User: I want to understand what makes a small binder better against thioredoxin, and which part of the surface the binder covers. Here are the two sequences I'm starting from.
Target, thioredoxin: MSVFSITNNNYHEEVVASGKPVLLDFWAPWCGPCKKLSPVVDKIAEENPHIKVGKVNVEEQRELAEKFHIMSIPALVLMKEGKAVASSVGVKPQAAIEKMLNS
Starting binder: NEFYIEVLENQIATVEEADGGLPPEFFRMLVNIFLKQVLEDPNIKKVIKEKLLKLFEKIEKISKEKGEKFSKEQRKEIKEILKKAIEILKQ

This is the structural model for those sequences.
Amino acid sequence: MSVFSITNNNYHEEVVASGKPVLLDFWAPWCGPCKKLSPVVDKIAEENPHIKVGKVNVEEQRELAEKFHIMSIPALVLMKEGKAVASSVGVKPQAAIEKMLNS
Amino acid sequence: NEFYIEVLENQIATVEEADGGLPPEFFRMLVNIFLKQVLEDPNIKKVIKEKLLKLFEKIEKISKEKGEKFSKEQRKEIKEILKKAIEILKQ
């Protein structure tokens, strides 16, 4: 299962130098809607072994949240070759997230 | 303006469903990032930027009130402010 906790310390290795597309999930422990999205993202990781899923706790990783201009959570950012190529805000059904992955 | 409206709708959902309370400092961070993006966006009219700035000063004031977490009353006020911001963006 390719789900990782992303921090400032491992961001370059796990995301920029990944070699796979990376779906970043920005969340916080107090965020109720984030808890609704989490099982959907986990299922996507299970069904799509060709991508990596990285979860970013915005309380612990404020610099990353600012770098990605995260204005609300949950937020998803698809990274390819170290660049953000797609994003979404809010709770989304699995089909919408998979459409974003295939963009 | 559709992207910013979607962001605000998501913020409202987060305020409604905060588990264990909504920390004021982290909510302020998200709002401040939102305002920065709007203010720097050349496609947003200056009058809309000015209205949003005045409106979000109310959130700043609420965030400085006592407490480690927003009360239910404060969350209700914040939701109304965010709904007004959506209305401004639809103009």

Model: Thioredoxin is a small redox protein, and this 91-residue binder covers the surface around its Cys-Gly-Pro-Cys active site. The middle of that surface is greasy: the target's W30, I70, M71 and I73, with P33 and V58 close by. Around it sit charges, positive at the target's K35, K36, R62 and K92 and negative at E59 and E66. The target's loop from M71 to I73 also offers backbone groups for hydrogen bonds. The binder meets all this with two helices and the loop between them. Structures and effects on binding alike come from a prediction model; no laboratory test stands behind them.

User: Start with G20P + Q37R, one change in the loop and one in helix 2. What happens?

Model: For G20P + Q37R, computed binding is essentially unchanged, so the working design stays as it is. Residue 20 of the binder has no steady contact with the target, as glycine or as proline. Q37 rests on the target's M71, and R37 touches M71 and H69. The longer side chain probably explains the extra reach, but the calculation sees no net benefit.

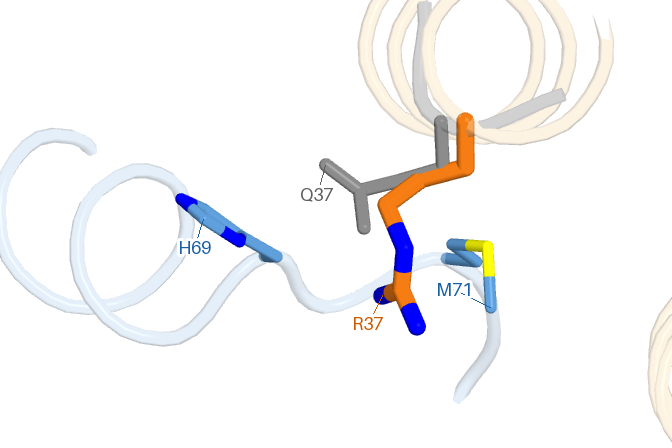
Q37R beside the target's H69 and M71, with the old side chain in gray, the new one in orange and the target's residues in blue. Only one of the repeated predictions is pictured each time, with dashes for its possible hydrogen bonds; a bond that most other predictions lack is treated as absent in the text.

User: What about D19F + I33Y, again one in the loop and one in helix 2?

Model: The calculation is indifferent to D19F + I33Y, and neither change is kept. D19 has a salt bridge with the target's K35. F19 gives that up but still lies against K35 and W30, adds G32, and keeps the backbone-to-backbone hydrogen bond with W30. Y33 holds on to the target's E66 and H69 but loses I70 and M71. Perhaps the added aromatic surface makes up for what is lost; the pair can't be separated.

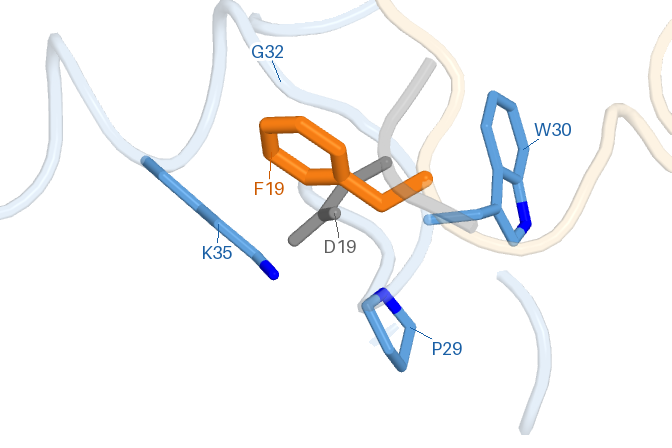
D19F beside the target's P29, W30, G32 and K35.

User: Next is a triple, E6F + P23H + M29R.

Model: E6F + P23H + M29R is strongly disfavored by the calculation, and the working design stands. In it, E6 touches the target's V89 and forms a salt bridge with K92, P23 covers W30, and M29 lies on R62. The model finds no dependable placement for the variant, so its new contacts can't be read. One likely cost is that phenylalanine has no charge to offer K92, though the blame could lie with any of the three.

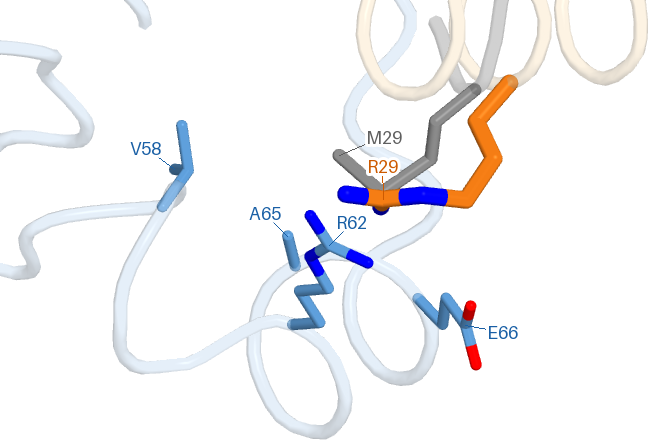
M29R beside the target's V58, R62, A65 and E66.

User: Now two neighbors at the start of helix 2, E25R + F26D.

Model: E25R + F26D is favored by the calculation, a plain gain, and both changes go into the working design. Before, E25 forms a salt bridge with the target's R62, while F26 covers W30 and V58. Afterwards R25 lies along R62 despite the like charge, and D26 takes over the salt bridge with R62. D26 also hydrogen-bonds to W30, though it sits close to the target's acidic E59. Nearby, M29 gains V58 and A65. A plausible reading is that the negative charge serves R62 better from position 26, but the two changes are only seen together.

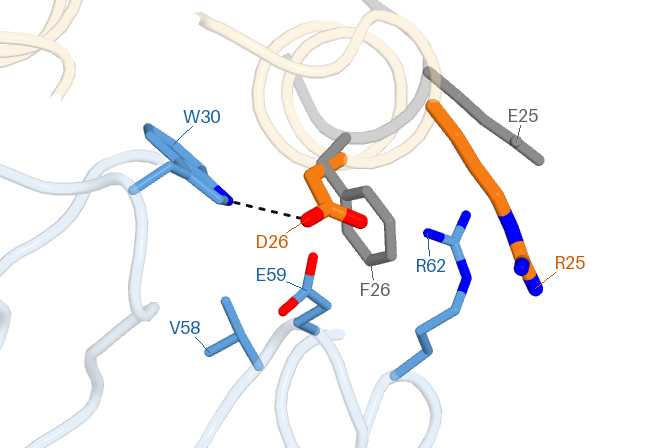
E25R and F26D beside the target's W30, V58, E59 and R62.

User: Then F3Q + L22A + L30M, spread over helix 1, the loop and helix 2?

Model: With F3Q + L22A + L30M, computed binding goes down by a large margin, and nothing is carried forward. F3 touches the target's M71; Q3 touches nothing steadily. A22 still meets W30, and M30 swaps I70 for I73 while keeping W30, M71 and S72. The damage spreads: T14 loses W30 and its hydrogen bond to the backbone of I73, and E17 loses its backbone pairing with G32. The smaller alanine may cover W30 less well, but no single change can be blamed.

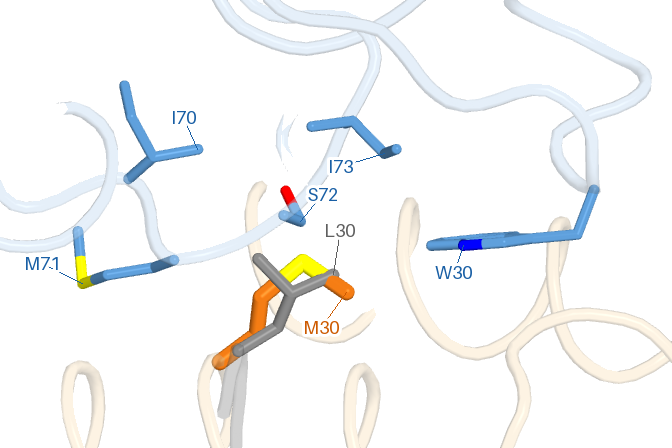
L30M beside the target's W30, I70, M71, S72 and I73.

User: How about A13I + L30V + Q37F?

Model: A13I + L30V + Q37F is disfavored, a plain drop, so the working design is unchanged. I13 does gain contact with the target's P33, which A13 only grazes. V30, however, keeps M71 and S72 but loses W30 and I70, and F37 stays on H69 and M71 without Q37's hydrogen bond to H69. Valine is smaller than leucine, which probably accounts for the lost reach at position 30.

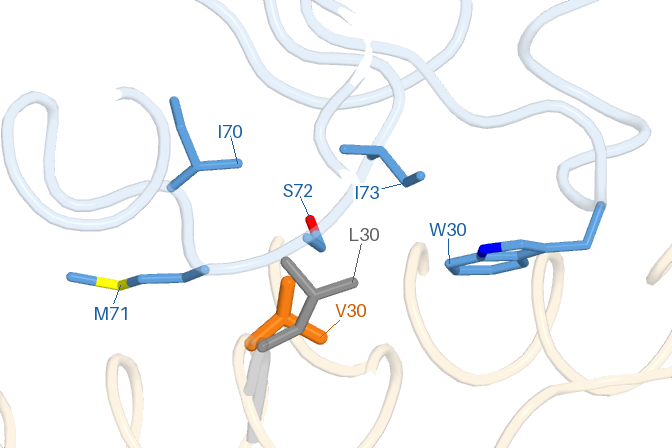
L30V beside the target's W30, I70, M71, S72 and I73.

User: Two changes in the middle of helix 2 now, L30A + I33F.

Model: Computed binding drops steeply with L30A + I33F, and the variant is set aside. In the working design L30 covers the target's W30, I70, M71 and S72, while I33 covers E66, H69, I70 and M71. The variant gets no pose that can be trusted, so its contacts are unknown. Alanine is probably too small to fill leucine's place, but I33F may share the cost.

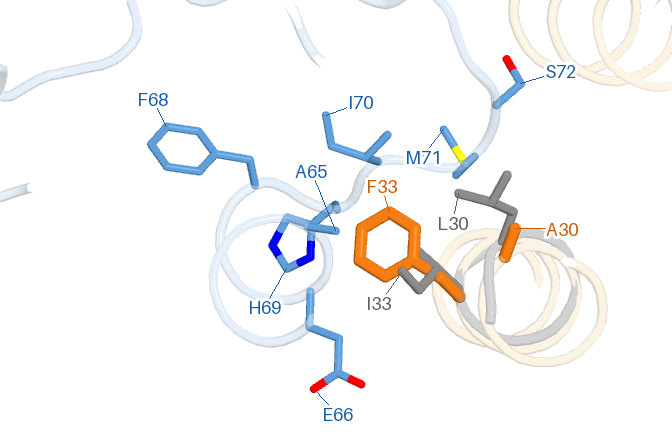
L30A and I33F, laid onto the earlier design's pose, beside the target's A65, E66, F68, H69, I70, M71 and S72.

User: And G21V + I33M?

Model: G21V + I33M is disfavored, again a plain drop, and the working design holds. M33 touches the same four target residues as I33: E66, H69, I70 and M71. Residue 21 only grazes the target's W30, before and after. The contacts don't explain this result.

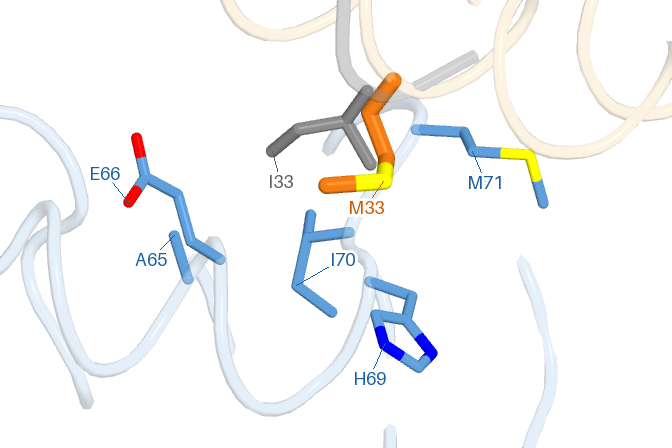
I33M beside the target's A65, E66, H69, I70 and M71.

User: What does E6Q + P23G do?

Model: E6Q + P23G sends computed binding down a long way, and neither change is kept. E6 forms a salt bridge with the target's K92, and P23 covers W30. The variant has no reliable predicted placement. Glutamine is close to glutamate in size but carries no charge, so losing the attraction to K92 is a likely cost; glycine also has no side chain to lay on W30.

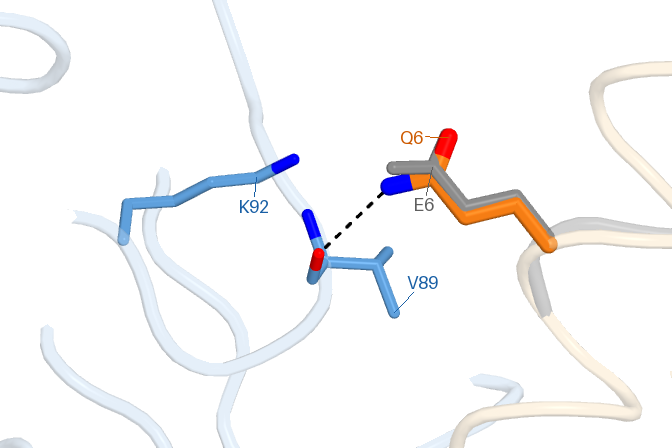
E6Q beside the target's V89 and K92.

User: Now two lysines, E17K + P23K.

Model: E17K + P23K is heavily disfavored by the calculation, and the working design stays. E17 touches the target's P33 and forms a salt bridge with K36. K17 keeps the backbone pairing with G32 but loses P33 and brings a positive charge up to K36. K23 trades W30 for a salt bridge with the target's E59. Repulsion at K36 probably contributes, though the loss of P23 from W30 may matter as well.

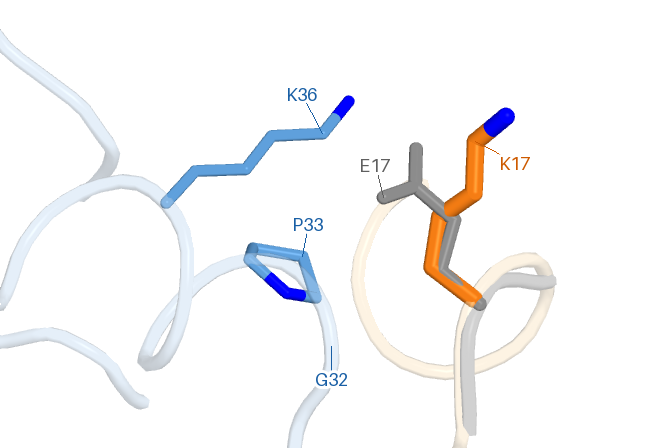
E17K beside the target's G32, P33 and K36.

User: Try E17I + D26R.

Model: For E17I + D26R the calculation shows a large loss, and neither is adopted. E17 pairs with the target's K36, and D26 forms a salt bridge with R62 and a hydrogen bond with W30. The model can't place this variant with confidence. Both changes remove a negative charge that faces a positive one on the target, which fits the loss without dividing it between them.

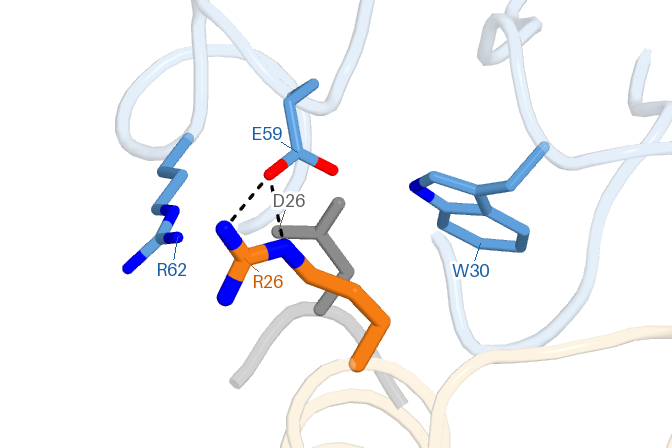
D26R beside the target's W30, E59 and R62.

User: And the triple A18M + M29Y + L30V?

Model: A18M + M29Y + L30V is strongly disfavored, and the working design remains. A18 only skims the target's W30. M29 lies on V58, R62 and A65, and L30 covers W30, I70, M71 and S72. No trustworthy pose comes out for the variant. The smaller valine may again cover too little, but the other two changes can't be cleared.

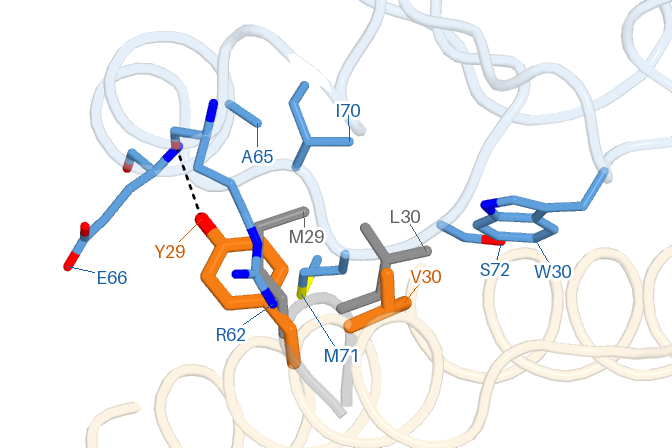
M29Y and L30V beside the target's W30, R62, A65, E66, I70, M71 and S72.

User: Y4F + D19E + K36R looks conservative. How does it do?

Model: Y4F + D19E + K36R is favored, with computed binding plainly up, and all three changes join the working design. F4 settles on the target's M71, which Y4 only brushes. E19 keeps both the salt bridge with K35 and the backbone pairing with W30, and it now touches G32. K36 has no steady contact, whereas R36 forms a salt bridge with the target's E66. That new pairing of opposite charges is a likely help, but the three aren't tested apart.

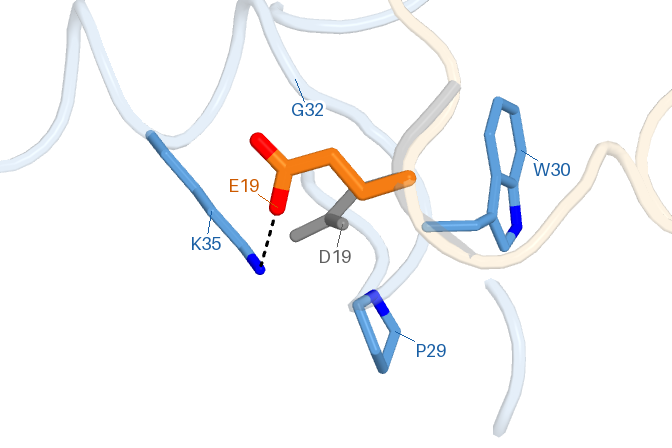
D19E beside the target's P29, W30, G32 and K35.

User: Next, F3E + L30F.

Model: Computed binding falls sharply with F3E + L30F, so the working design is kept. F3 touches the target's M71, and L30 sits across W30, I70, M71 and S72. The new contacts can't be read, because the predicted pose isn't dependable. Phenylalanine is bulkier than leucine and may not fit the same space, though F3E could also be responsible.

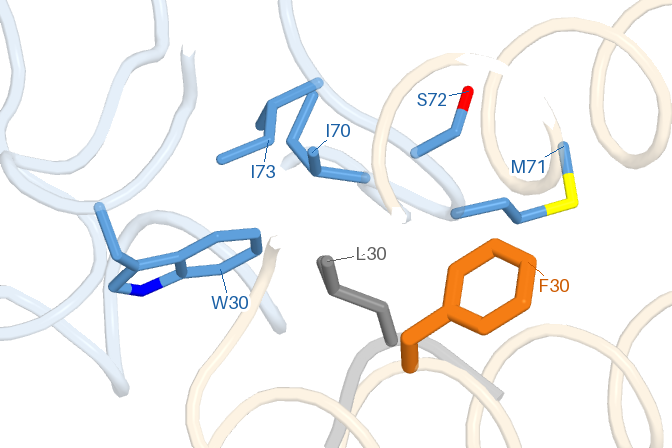
L30F, laid onto the earlier design's pose, beside the target's W30, I70, M71, S72 and I73.

User: What about A13L + E19G?

Model: A13L + E19G leaves computed binding about where it was, and the working design doesn't change. L13 gains contact with the target's P33. G19 keeps the backbone pairing with W30 but loses the salt bridge with K35 and the contact with G32, and N10 loses G90. The greasier residue 13 may offset the missing charge, or that salt bridge may count for little.

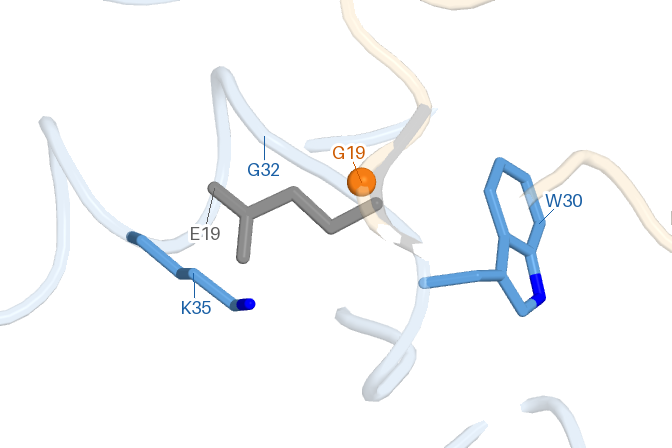
E19G beside the target's W30, G32 and K35.

User: Back to helix 2 with I33K + F34V.

Model: I33K + F34V is disfavored by a wide margin, and neither change is kept. K33 does find polar partners, a salt bridge with the target's E66 and a hydrogen bond with H69, but it loses I70. V34 stays on M71. Nearby, D26 loses E59, and M29 loses V58 and A65. A charged side chain probably suits the greasy part of this site poorly, even with E66 in reach.

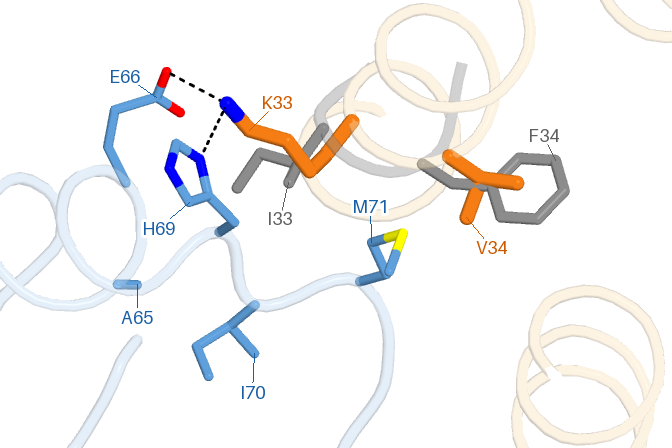
I33K and F34V beside the target's A65, E66, H69, I70 and M71.

User: And F3K + A13L, both in helix 1?

Model: F3K + A13L is favored by the calculation, a plain gain, and both changes are carried forward. The contacts don't show why: K3 has no steady partner where F3 touches the target's M71, L13 grazes P33 just as A13 does, and N10 loses G90.

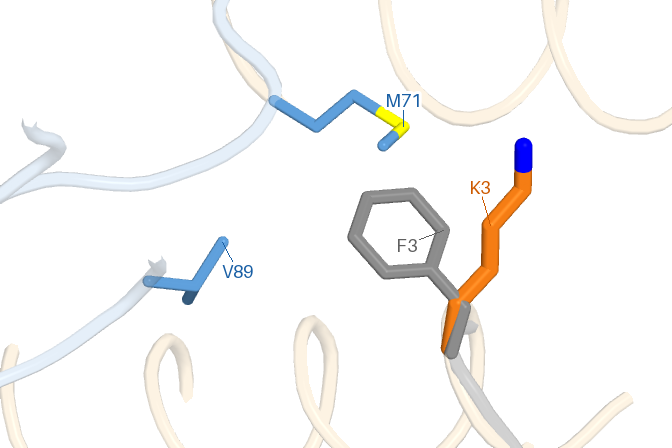
F3K beside the target's M71 and V89.

User: So which design comes out on top, and how far is it from the start?

Model: It is this last one, which combines F3K, Y4F, A13L, D19E, E25R, F26D and K36R. Its computed binding is far better than the starting design's, and its predicted interface is confident.
Best design: NEKFIEVLENQILTVEEAEGGLPPRDFRMLVNIFLRQVLEDPNIKKVIKEKLLKLFEKIEKISKEKGEKFSKEQRKEIKEILKKAIEILKQ

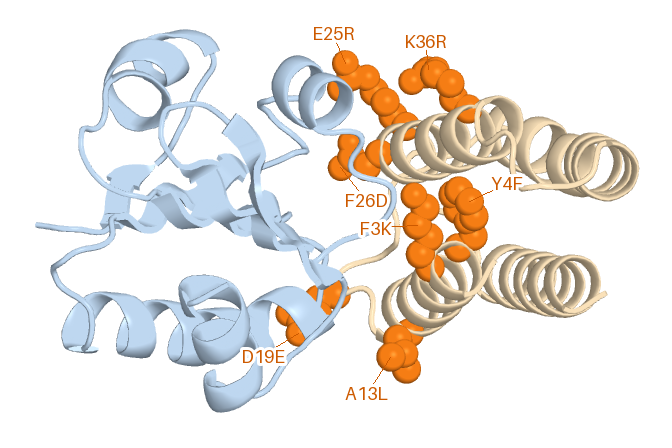
The whole final complex, with the target in pale blue, the binder in pale orange and the side chains that differ from the start as orange spheres.

User: What does this target want from a binder, then?

Model: The predictions favor a greasy center with matched charges around it. At the center, keep leucine at position 30, over the target's W30, I70, M71 and S72: methionine, valine, alanine and phenylalanine all appear only in variants that lose. Isoleucine at 33 looks best too, since tyrosine comes out level while phenylalanine, methionine and lysine sit in losing sets. P23 on W30 and M29 on V58, R62 and A65 also look worth keeping.

Around the edge, the predictions favor acids facing the target's positive residues: E6 toward K92, E17 toward K36 and D26 toward R62. Replacing any of these three goes with a large predicted loss, always alongside another change. R36 toward the target's E66 arrives in a favored set. Position 19 is more forgiving, perhaps because its backbone pairing with W30 survives every change tried there. Position 3 doesn't need its phenylalanine, as lysine there is part of a favored pair.

N10, Q11 and T14 are never changed. In the final model their side chains hydrogen-bond to the target's backbone between M71 and I73, so polar residues there seem sensible to keep.

What to avoid is trimming or swelling L30, putting a charge at 33, or placing a positive charge at 17, next to the target's K36. Most changes are tested in company, so treat these as leanings, and test single changes before relying on any one of them.